The target was a DUF2442 domain-containing protein from Pseudomonadota.

Target sequence (residues cited without a prefix): MHKHNIRQAKYHDGYKIFLGFDDGLKGIVDLKNFIFNNSFSAFKRLQDKNQFKNFILENHTLAWGNDLDLAPEFLYDLLKKTIKN

Starting antibody Fv (heavy chain H: and light chain L:, each numbered sequentially): VH: EVQLVESGGGLIQPGGSLRLSCAASGLTVSLKLMSWVRQAPGKGLEWVSVIYRDGDTDYADSVKGRFTISRDNSKNTLYLQMNSLRAEDTAVYYCARGLFSFDSWGQGTLVTVSS VL: DIQMTQSPSSLSASVGDRVTITCQASQDIDPLLNWYQQKPGKAPKLLIYDASNLHTGVPSRFSGSGSGTDFTFTISSLQPEDIATYYCQQGLKHPITFGQGTRLEIK

Co-folded model of the target and the binder:
């Protein structure tokens, strides 16, 4: 299984982020459902848009500091599903 | 410098089959999204198929079930197997890097499907 | 499917003219709109990606703008080598679709 690296991330609006991967996959991922319908208590602070907007690229993925990040494989698969819908 | 060189086009009767090849240099086909895009004579551009880095594929509805995109990583080559060819498949077929934008293109190979 | 409509279908202009081509999408695709140049007998060449970014090696007289469903491609001062057909293309959703093309000629 190949490791996916995010090369570009830009806030779009709402809970949407533009993502670009090193293989050329790119587009807009909507994280609202993940953040609001979650069993992941560590991600609840991202319901505040000011917290959500304040991401960085760390270790080639989306991160919000202090060990809060998303697996690049999760984001890749989510984006592939988005472009098919 | 990226170079993409298509081959395998030609004249074929309806119902026939052809396999197109795209030899790549300056990029590794297994690490990139790779597409086929076609252009009927005097017409616009139509995306045909993509292969993703993980080997997943997608197709235009007009070719789904008849065409198969694949790659041979050891030869750094992309393929398009075209079966059950129809007159409306007549086009120049381009190999291209990408899907969301196509930033490298081959010069194309002509496929003519005619009785 | 996302329909891409270019205007005009063809145009003639003089060297040095400002040329504008528009592209309208049937739904919001911002910013995933690209522009290509295709000369007769040649493969398309990417000029502008993601609405407004110049691809490597493309002269600065080419530019793109727009958002939502409405996008514009501009040549600030037409040169003889710019004779071509220009295509827009959306990169948001399957199936990936192109505009019908705009043929640009020199008067």
């Amino acid at each position: 299984m190949h490791k996916h690296n995010i090369r570009q991330a830009k806030y779009h609006d709402g809970y949407k982020i533009f993502l670009g991967f090193d293989d050329g996959l790119k587009g807009i991922v909507d994280l609202k459902n993940f953040i609001f319908n979650n069993s992941f208590s560590a991600f609840k602070r991202l319901q505040d848009k000011n917290q959500f907007k304040n991401f960085i690229l760390e270790n080639h993925t989306l991160a919000w500091g202090n060990d809060l990040d998303l697996a690049p494989e999760f984001l890749y698969d989510l984006l592939k599903k988005t472009i098919k819908n | 410098e990226v170079q993409l060189v298509e081959s395998g086009g030609g004249l074929i009767q309806p119902g026939g089959s052809l396999r197109l090849s795209c030899a790549a240099s300056g990029l590794t086909v297994s690490l990139k999204l790779m597409s086929w895009v076609r252009q009927a004579p005097g017409k616009g551009l139509e995306w045909v198929s993509v292969i993703y880095r993980d080997g997943d594929t997608d197709y235009a509805d007009s070719v789904k079930g008849r065409f198969t995109i694949s790659r041979d990583n050891s030869k750094n080559t992309l393929y398009l197997q075209m079966n059950s060819l129809r007159a409306e498949d007549t086009a120049v077929y381009y190999c291209a890097r990408g899907l969301f934008s196509f930033d490298s293109w081959g010069q194309g190979t002509l496929v003519t499907v005619s009785s | 499917d996302i329909q891409m409509t270019q205007s005009p279908s063809s145009l003639s202009a003089s060297v040095g003219d400002r040329v504008t081509i528009t592209c309208q999408a049937s739904q919001d695709i911002d910013p995933l709109l690209n522009w290509y140049q295709q000369k007769p007998g040649k493969a398309p060449k990417l000029l502008i990606y993601d609405a407004s970014n110049l691809h490597t090696g493309v002269p600065s007289r080419f530019s793109g703008s727009g958002s939502g469903t409405d996008f514009t491609f501009t040549i600030s001062s037409l040169q003889p080598e710019d004779i071509a057909t220009y295509y827009c293309q959306q990169g948001l959703k399957h199936p990936i679709t192109f505009g019908q093309g705009t043929r640009l000629e020199i008067k």

All structures and binding effects described here were computed, and none was measured.

## Candidate 1: light-chain position 94

The mutation L:H94->V replaced a CDR-L3 histidine that lay against I83 and K84 in a target helix and made a main-chain hydrogen bond with I83. Predicted affinity was essentially unchanged, and the starting design remained the baseline. Valine kept the hydrogen bond but gave up the packing, and the bond from H:S101 to K26 also disappeared. The histidine ring therefore seemed to contribute little.

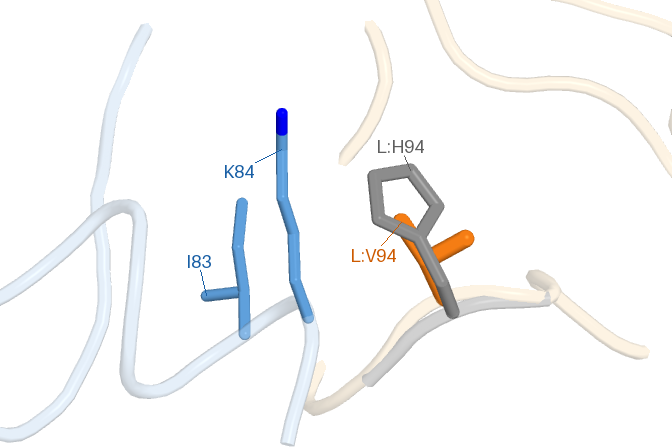
L:H94->V beside I83 and K84, with the old side chain in gray, the new one in orange and target residues in blue. Here and below, any dashes link polar atoms that lie close in one sampled model; some don't hold up in repeat predictions, and the text doesn't count them.

## Candidate 2: heavy-chain position 31

In CDR-H1, H:L31->Q exchanged a leucine that only grazed D23. No appreciable change in affinity was predicted, and the baseline stood. Glutamine was equally peripheral, which probably explains why the added polarity made no difference.

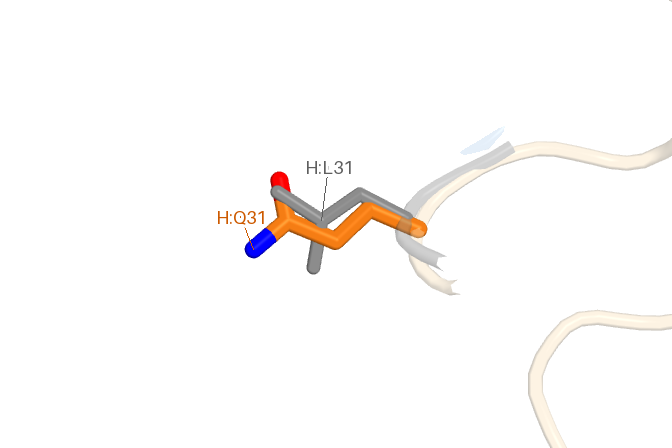
H:L31->Q, with no target residue near enough to be drawn.

## Candidate 3: heavy-chain position 100

H:F100->W enlarged the CDR-H3 side chain that rested against L25, K26 and I83, between a target strand and helix. Predicted affinity was far lower, and the mutation was discarded. The complex could not be modelled reliably, so the new contacts were unknown. The indole may have been too large for the space.

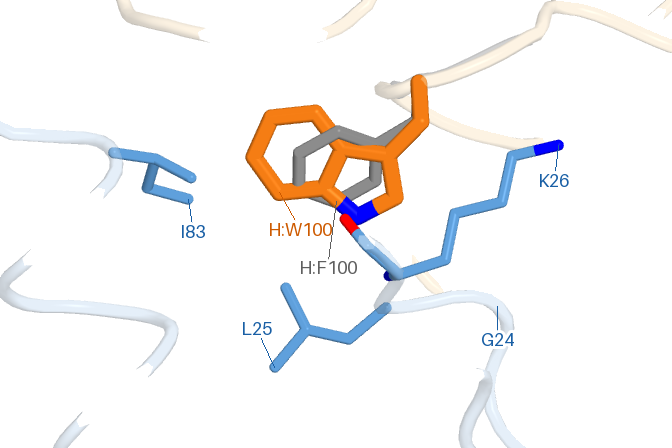
H:F100->W with G24, L25, K26 and I83.

## Candidate 4: light-chain position 31

The CDR-L1 proline altered by L:P31->F had only marginal contact with H12 and I28. This mutation was expected to enhance affinity, and the candidate became the baseline. The new ring settled against F18, while neighbouring L:D30 gained a hydrogen bond to H12 and contact with I28. L:K93 also reached I83, although H:S101 lost its bond to K26. The gain plausibly came from covering an aromatic patch on the target's strands, perhaps helped by freeing the loop from proline's constraint.

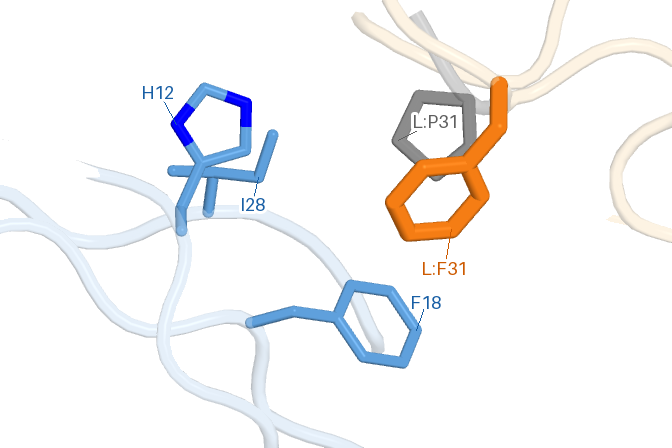
L:P31->F with H12, F18 and I28.

## Candidate 5: light-chain position 92

L:L92->Q placed an amide at a CDR-L3 position where leucine brushed I83. Predicted affinity stayed level, so the baseline was retained. Glutamine made no closer approach. Elsewhere, H:S101 regained its bond to K26 and L:F31 reached H12, while H:D56 and L:K93 lost their packing with K80 and I83, respectively. These small changes may have offset one another.

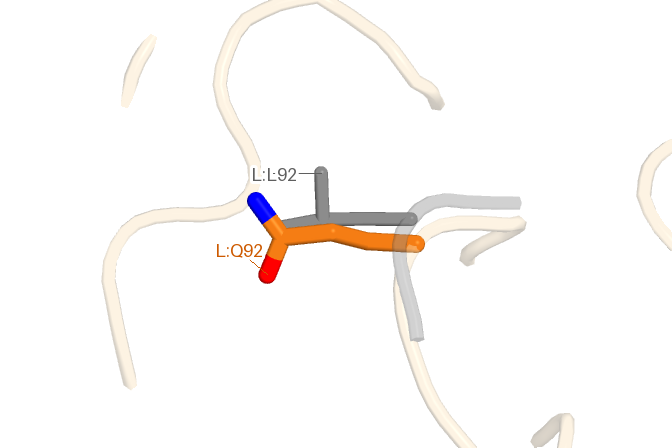
L:L92->Q, with no target residue within drawing distance.

## Candidate 6: light-chain position 94

With L:H94->Y, a larger ring replaced the histidine bonded to the I83 backbone and lying along I83 and K84. The mutation had no clear effect on predicted affinity and was not adopted. Tyrosine reproduced these contacts without adding any. Together with the valine result, this suggested that the main-chain bond mattered more than the side chain.

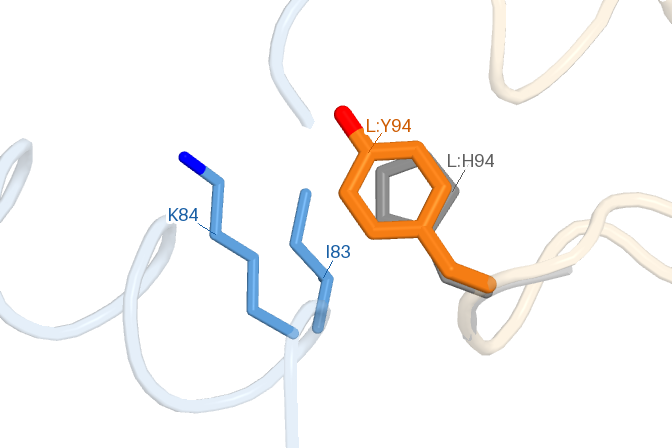
L:H94->Y alongside I83 and K84.

## Candidate 7: light-chain position 50

L:D50->Y removed the CDR-L2 carboxylate that formed a salt bridge with K26. It was expected to reduce affinity sharply, and the baseline was kept. No dependable binding arrangement emerged for this candidate. Tyrosine could not balance the lysine's charge and was also much bulkier, so either change might have been responsible.

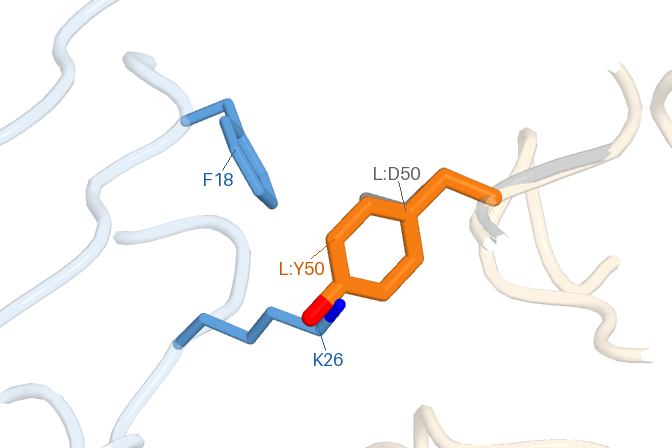
L:D50->Y superimposed on the baseline pose, with F18 and K26.

## Candidate 8: heavy-chain position 33

The CDR-H1 leucine replaced in H:L33->Y contacted D23 and L25 and shared a main-chain hydrogen bond with D23. Predicted affinity was much lower, leaving the baseline in place. Tyrosine hydrogen-bonded to D23 and lay against G24, but the main-chain pairing was gone and the antibody had shifted. H:K32 and H:R53 lost their links to D22, and H:D58 its salt bridge with K84. New hydrogen bonds from H:R53 to D23, H:T57 to K84 and H:D58 to N85 evidently did not compensate. The ring probably could not fit where leucine had sat.

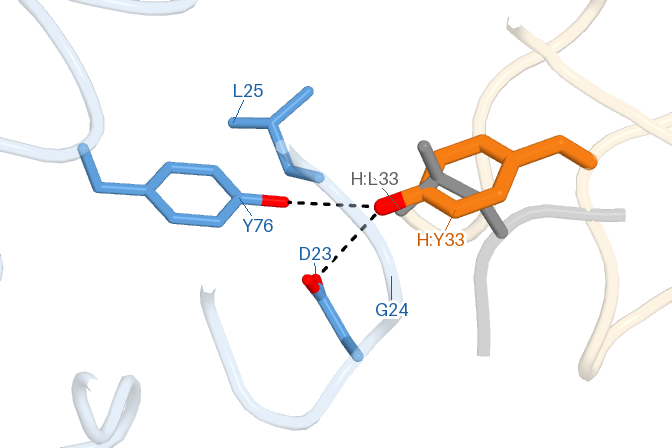
H:L33->Y with D23, G24, L25 and Y76.

## Candidate 9: positions in both chains

This candidate combined H:L31->F/H:D58->E/L:D30->N. In the baseline, H:L31 skimmed D23, H:D58 in CDR-H2 paired with K84, and L:D30 hydrogen-bonded to H12 near I28. The combination was expected to reduce affinity and was set aside. Phenylalanine remained peripheral, glutamate kept the salt bridge and added packing with K84, and asparagine preserved the contacts with H12 and I28. The contacts thus did not explain the decline, and no single mutation could be blamed.

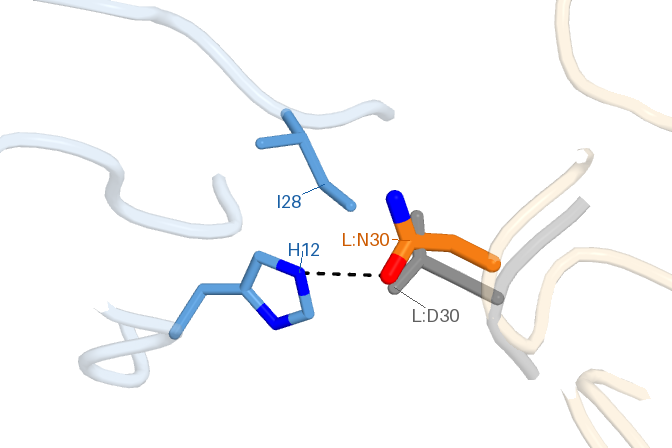
L:D30->N with H12 and I28.

## Candidate 10: heavy-chain position 53

H:R53->S shortened a CDR-H2 residue that had formed a salt bridge with D22 and leaned against D23. Predicted affinity was higher, and this candidate became the baseline. Serine stayed against D23 and hydrogen-bonded to it, while the D22 salt bridge and the one between H:D58 and K84 were lost. A compact hydroxyl may have suited this target loop better than a long, flexible arginine, whose ion pair would be costly to hold in place.

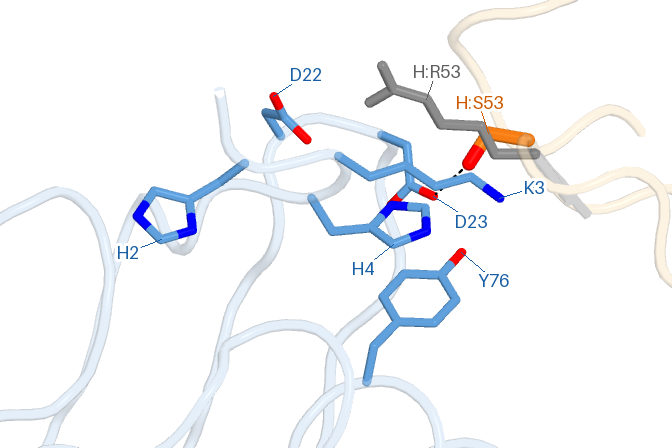
H:R53->S with nearby target residues, including H4, D22, D23 and Y76.

## Candidate 11: heavy-chain position 54

H:D54->V changed a CDR-H2 aspartate that paired with K80 but also sat near the similarly charged D77. The result was lower predicted affinity, and the mutation was dropped. Valine made contact with H4 and Y76, and H:D58 recovered its salt bridge with K84. The attraction to K80 was apparently worth more than this packing and any relief of repulsion from D77.

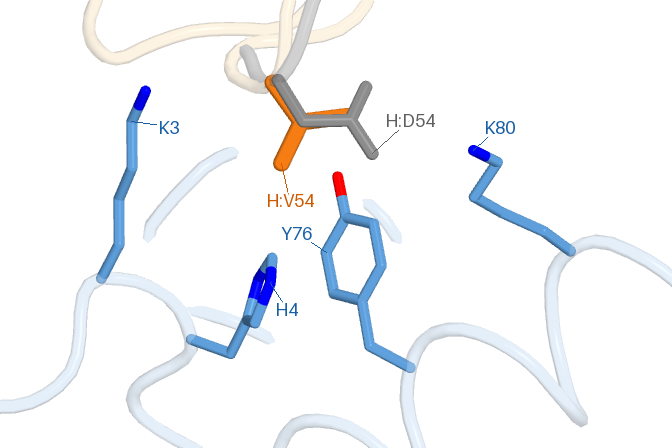
H:D54->V with K3, H4, Y76 and K80.

## Candidate 12: positions in both chains

Three loops changed in H:K32->Y/H:F100->L/L:D30->Y. Previously, H:K32 had touched D23 and bonded to the D22 backbone, H:F100 had contacted L25, K26 and I83, and L:D30 had bonded to H12 beside I28. Together the mutations were expected to enhance affinity, and all were carried into the baseline.

H:Y32 kept only the D23 contact, and H:L100 retained K26 and I83 but not L25. L:Y30 lay across H12 and I28 and, in place of the bond to H12, formed one to K16. Broader coverage of the strands was a plausible benefit, as was an easier fit for leucine, but the individual contributions could not be separated.

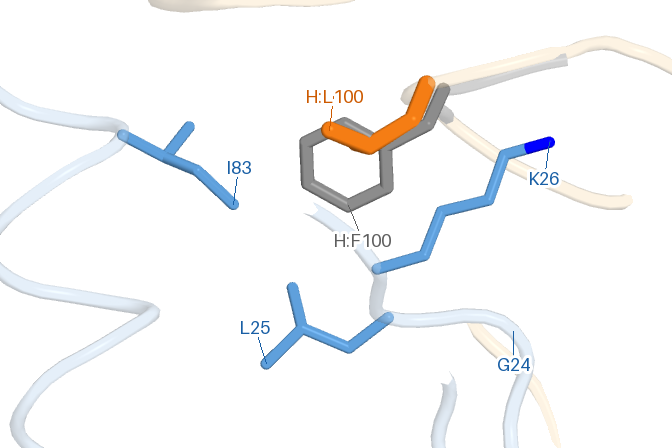
H:F100->L with G24, L25, K26 and I83.

## Candidate 13: positions in both chains

H:D58->L/L:L32->S/L:L92->I altered an aspartate now only loosely touching K84, a CDR-L1 leucine against F18, and the leucine at the edge of I83. Predicted affinity was comparable to that of the baseline, which was retained. H:L58 lay along K84, L:S32 had no persistent contact, and L:I92 stayed marginal. L:K93 also withdrew from I83, and L:H94 from K84. The new packing may have balanced the losses, or L:F31 may have covered F18 adequately alone.

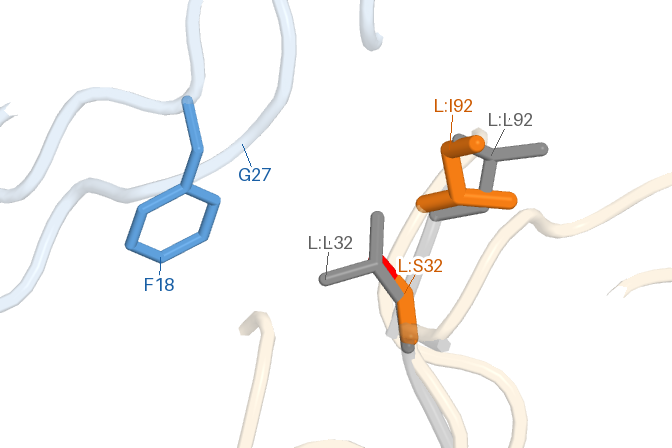
L:L32->S and L:L92->I with F18 and G27.

## Candidate 14: positions in both chains

The mutations H:L100->M/L:L92->M/L:H94->I affected residues around I83. H:L100 touched it and K26, L:L92 grazed it, and L:H94 bonded to its backbone while contacting it and K84. Little change in affinity was expected, and none of the three was kept. H:M100 traded I83 for L25, L:M92 remained peripheral, and L:I94 kept the main-chain bond and the K84 contact. H:Y52 now reached I83, and H:D58 both touched and paired with K84. Contacts seemed to have been redistributed without net benefit.

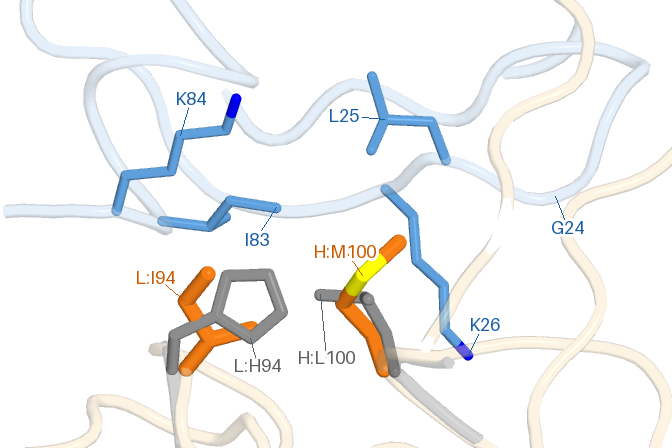
H:L100->M and L:H94->I with G24, L25, K26, I83 and K84.

## Candidate 15: light-chain position 94

L:H94->Y was made on the updated baseline, where histidine still lay along I83 and K84 and bonded to the I83 backbone. Predicted affinity again held steady, and histidine was kept. Tyrosine preserved those contacts, and the salt bridge between H:D58 and K84 reappeared, apparently to little effect.

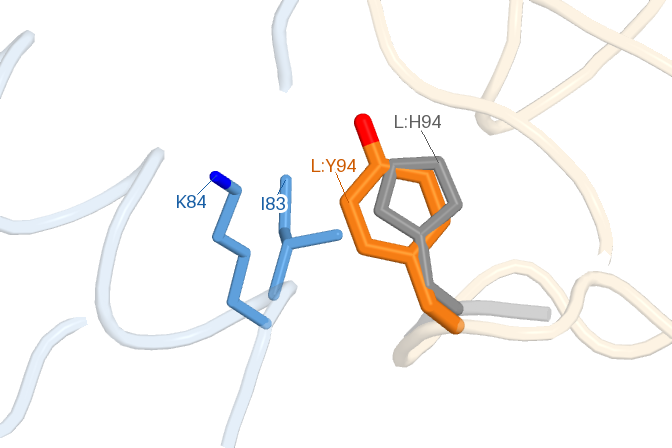
L:H94->Y on the updated baseline, with I83 and K84.

## Candidate 16: heavy-chain position 53

H:S53->T added a methyl group to the serine that touched and hydrogen-bonded to D23. The two designs had similar predicted affinity, so serine remained. Threonine made the same contacts, and H:D58 again paired with K84. Either small hydroxyl-bearing residue seemed able to serve D23.

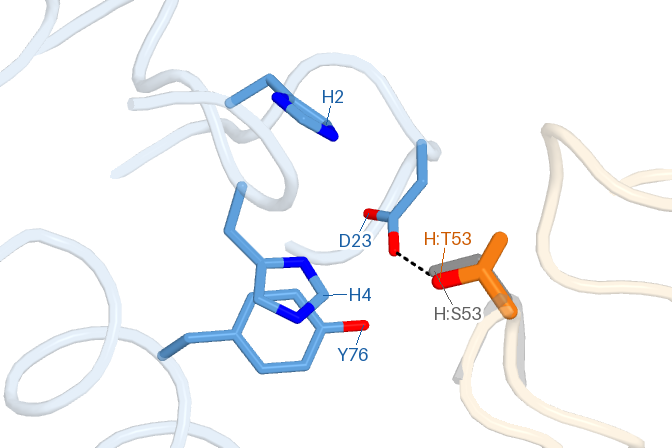
H:S53->T with H2, H4, D23 and Y76.

## The final design and the target's preferences

The best design overall was candidate 12, which carried H:K32->Y/H:R53->S/H:F100->L/L:D30->Y/L:P31->F. Its predicted affinity was far higher than that of the starting antibody, and its interface was modelled with confidence.

Final sequence: VH: EVQLVESGGGLIQPGGSLRLSCAASGLTVSLYLMSWVRQAPGKGLEWVSVIYSDGDTDYADSVKGRFTISRDNSKNTLYLQMNSLRAEDTAVYYCARGLLSFDSWGQGTLVTVSS VL: DIQMTQSPSSLSASVGDRVTITCQASQDIYFLLNWYQQKPGKAPKLLIYDASNLHTGVPSRFSGSGSGTDFTFTISSLQPEDIATYYCQQGLKHPITFGQGTRLEIK

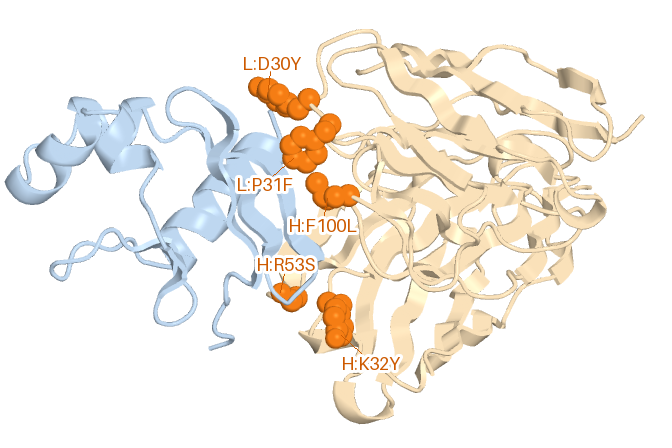
The final complex, with the target in pale blue, the antibody in pale orange and side chains that differ from the start as orange spheres.

On the target's strands, the predictions favored aromatic coverage from CDR-L1, with L:F31 against F18 and, less certainly because it arrived with other mutations, L:Y30 across H12 and I28 and bonded to K16. At the D23 loop they favored leucine at H:33, with its main-chain bond intact, and serine or threonine at H:53. Between K26 and I83, the hydrophobic side chain at H:100 could be leucine, methionine or phenylalanine. Carboxylates were preferred at L:50 opposite K26 and at H:54 opposite K80, which H:D56 also engaged.

L:94 accepted varied side chains, all of which kept the main-chain bond to I83. The peripheral H:31 and L:92 offered no evident gain, and the salt bridge from H:D58 to K84 did not track predicted affinity. The changes the predictions disfavored most clearly were tyrosine at H:33, tryptophan at H:100, and uncharged replacements for the aspartates at L:50 and H:54.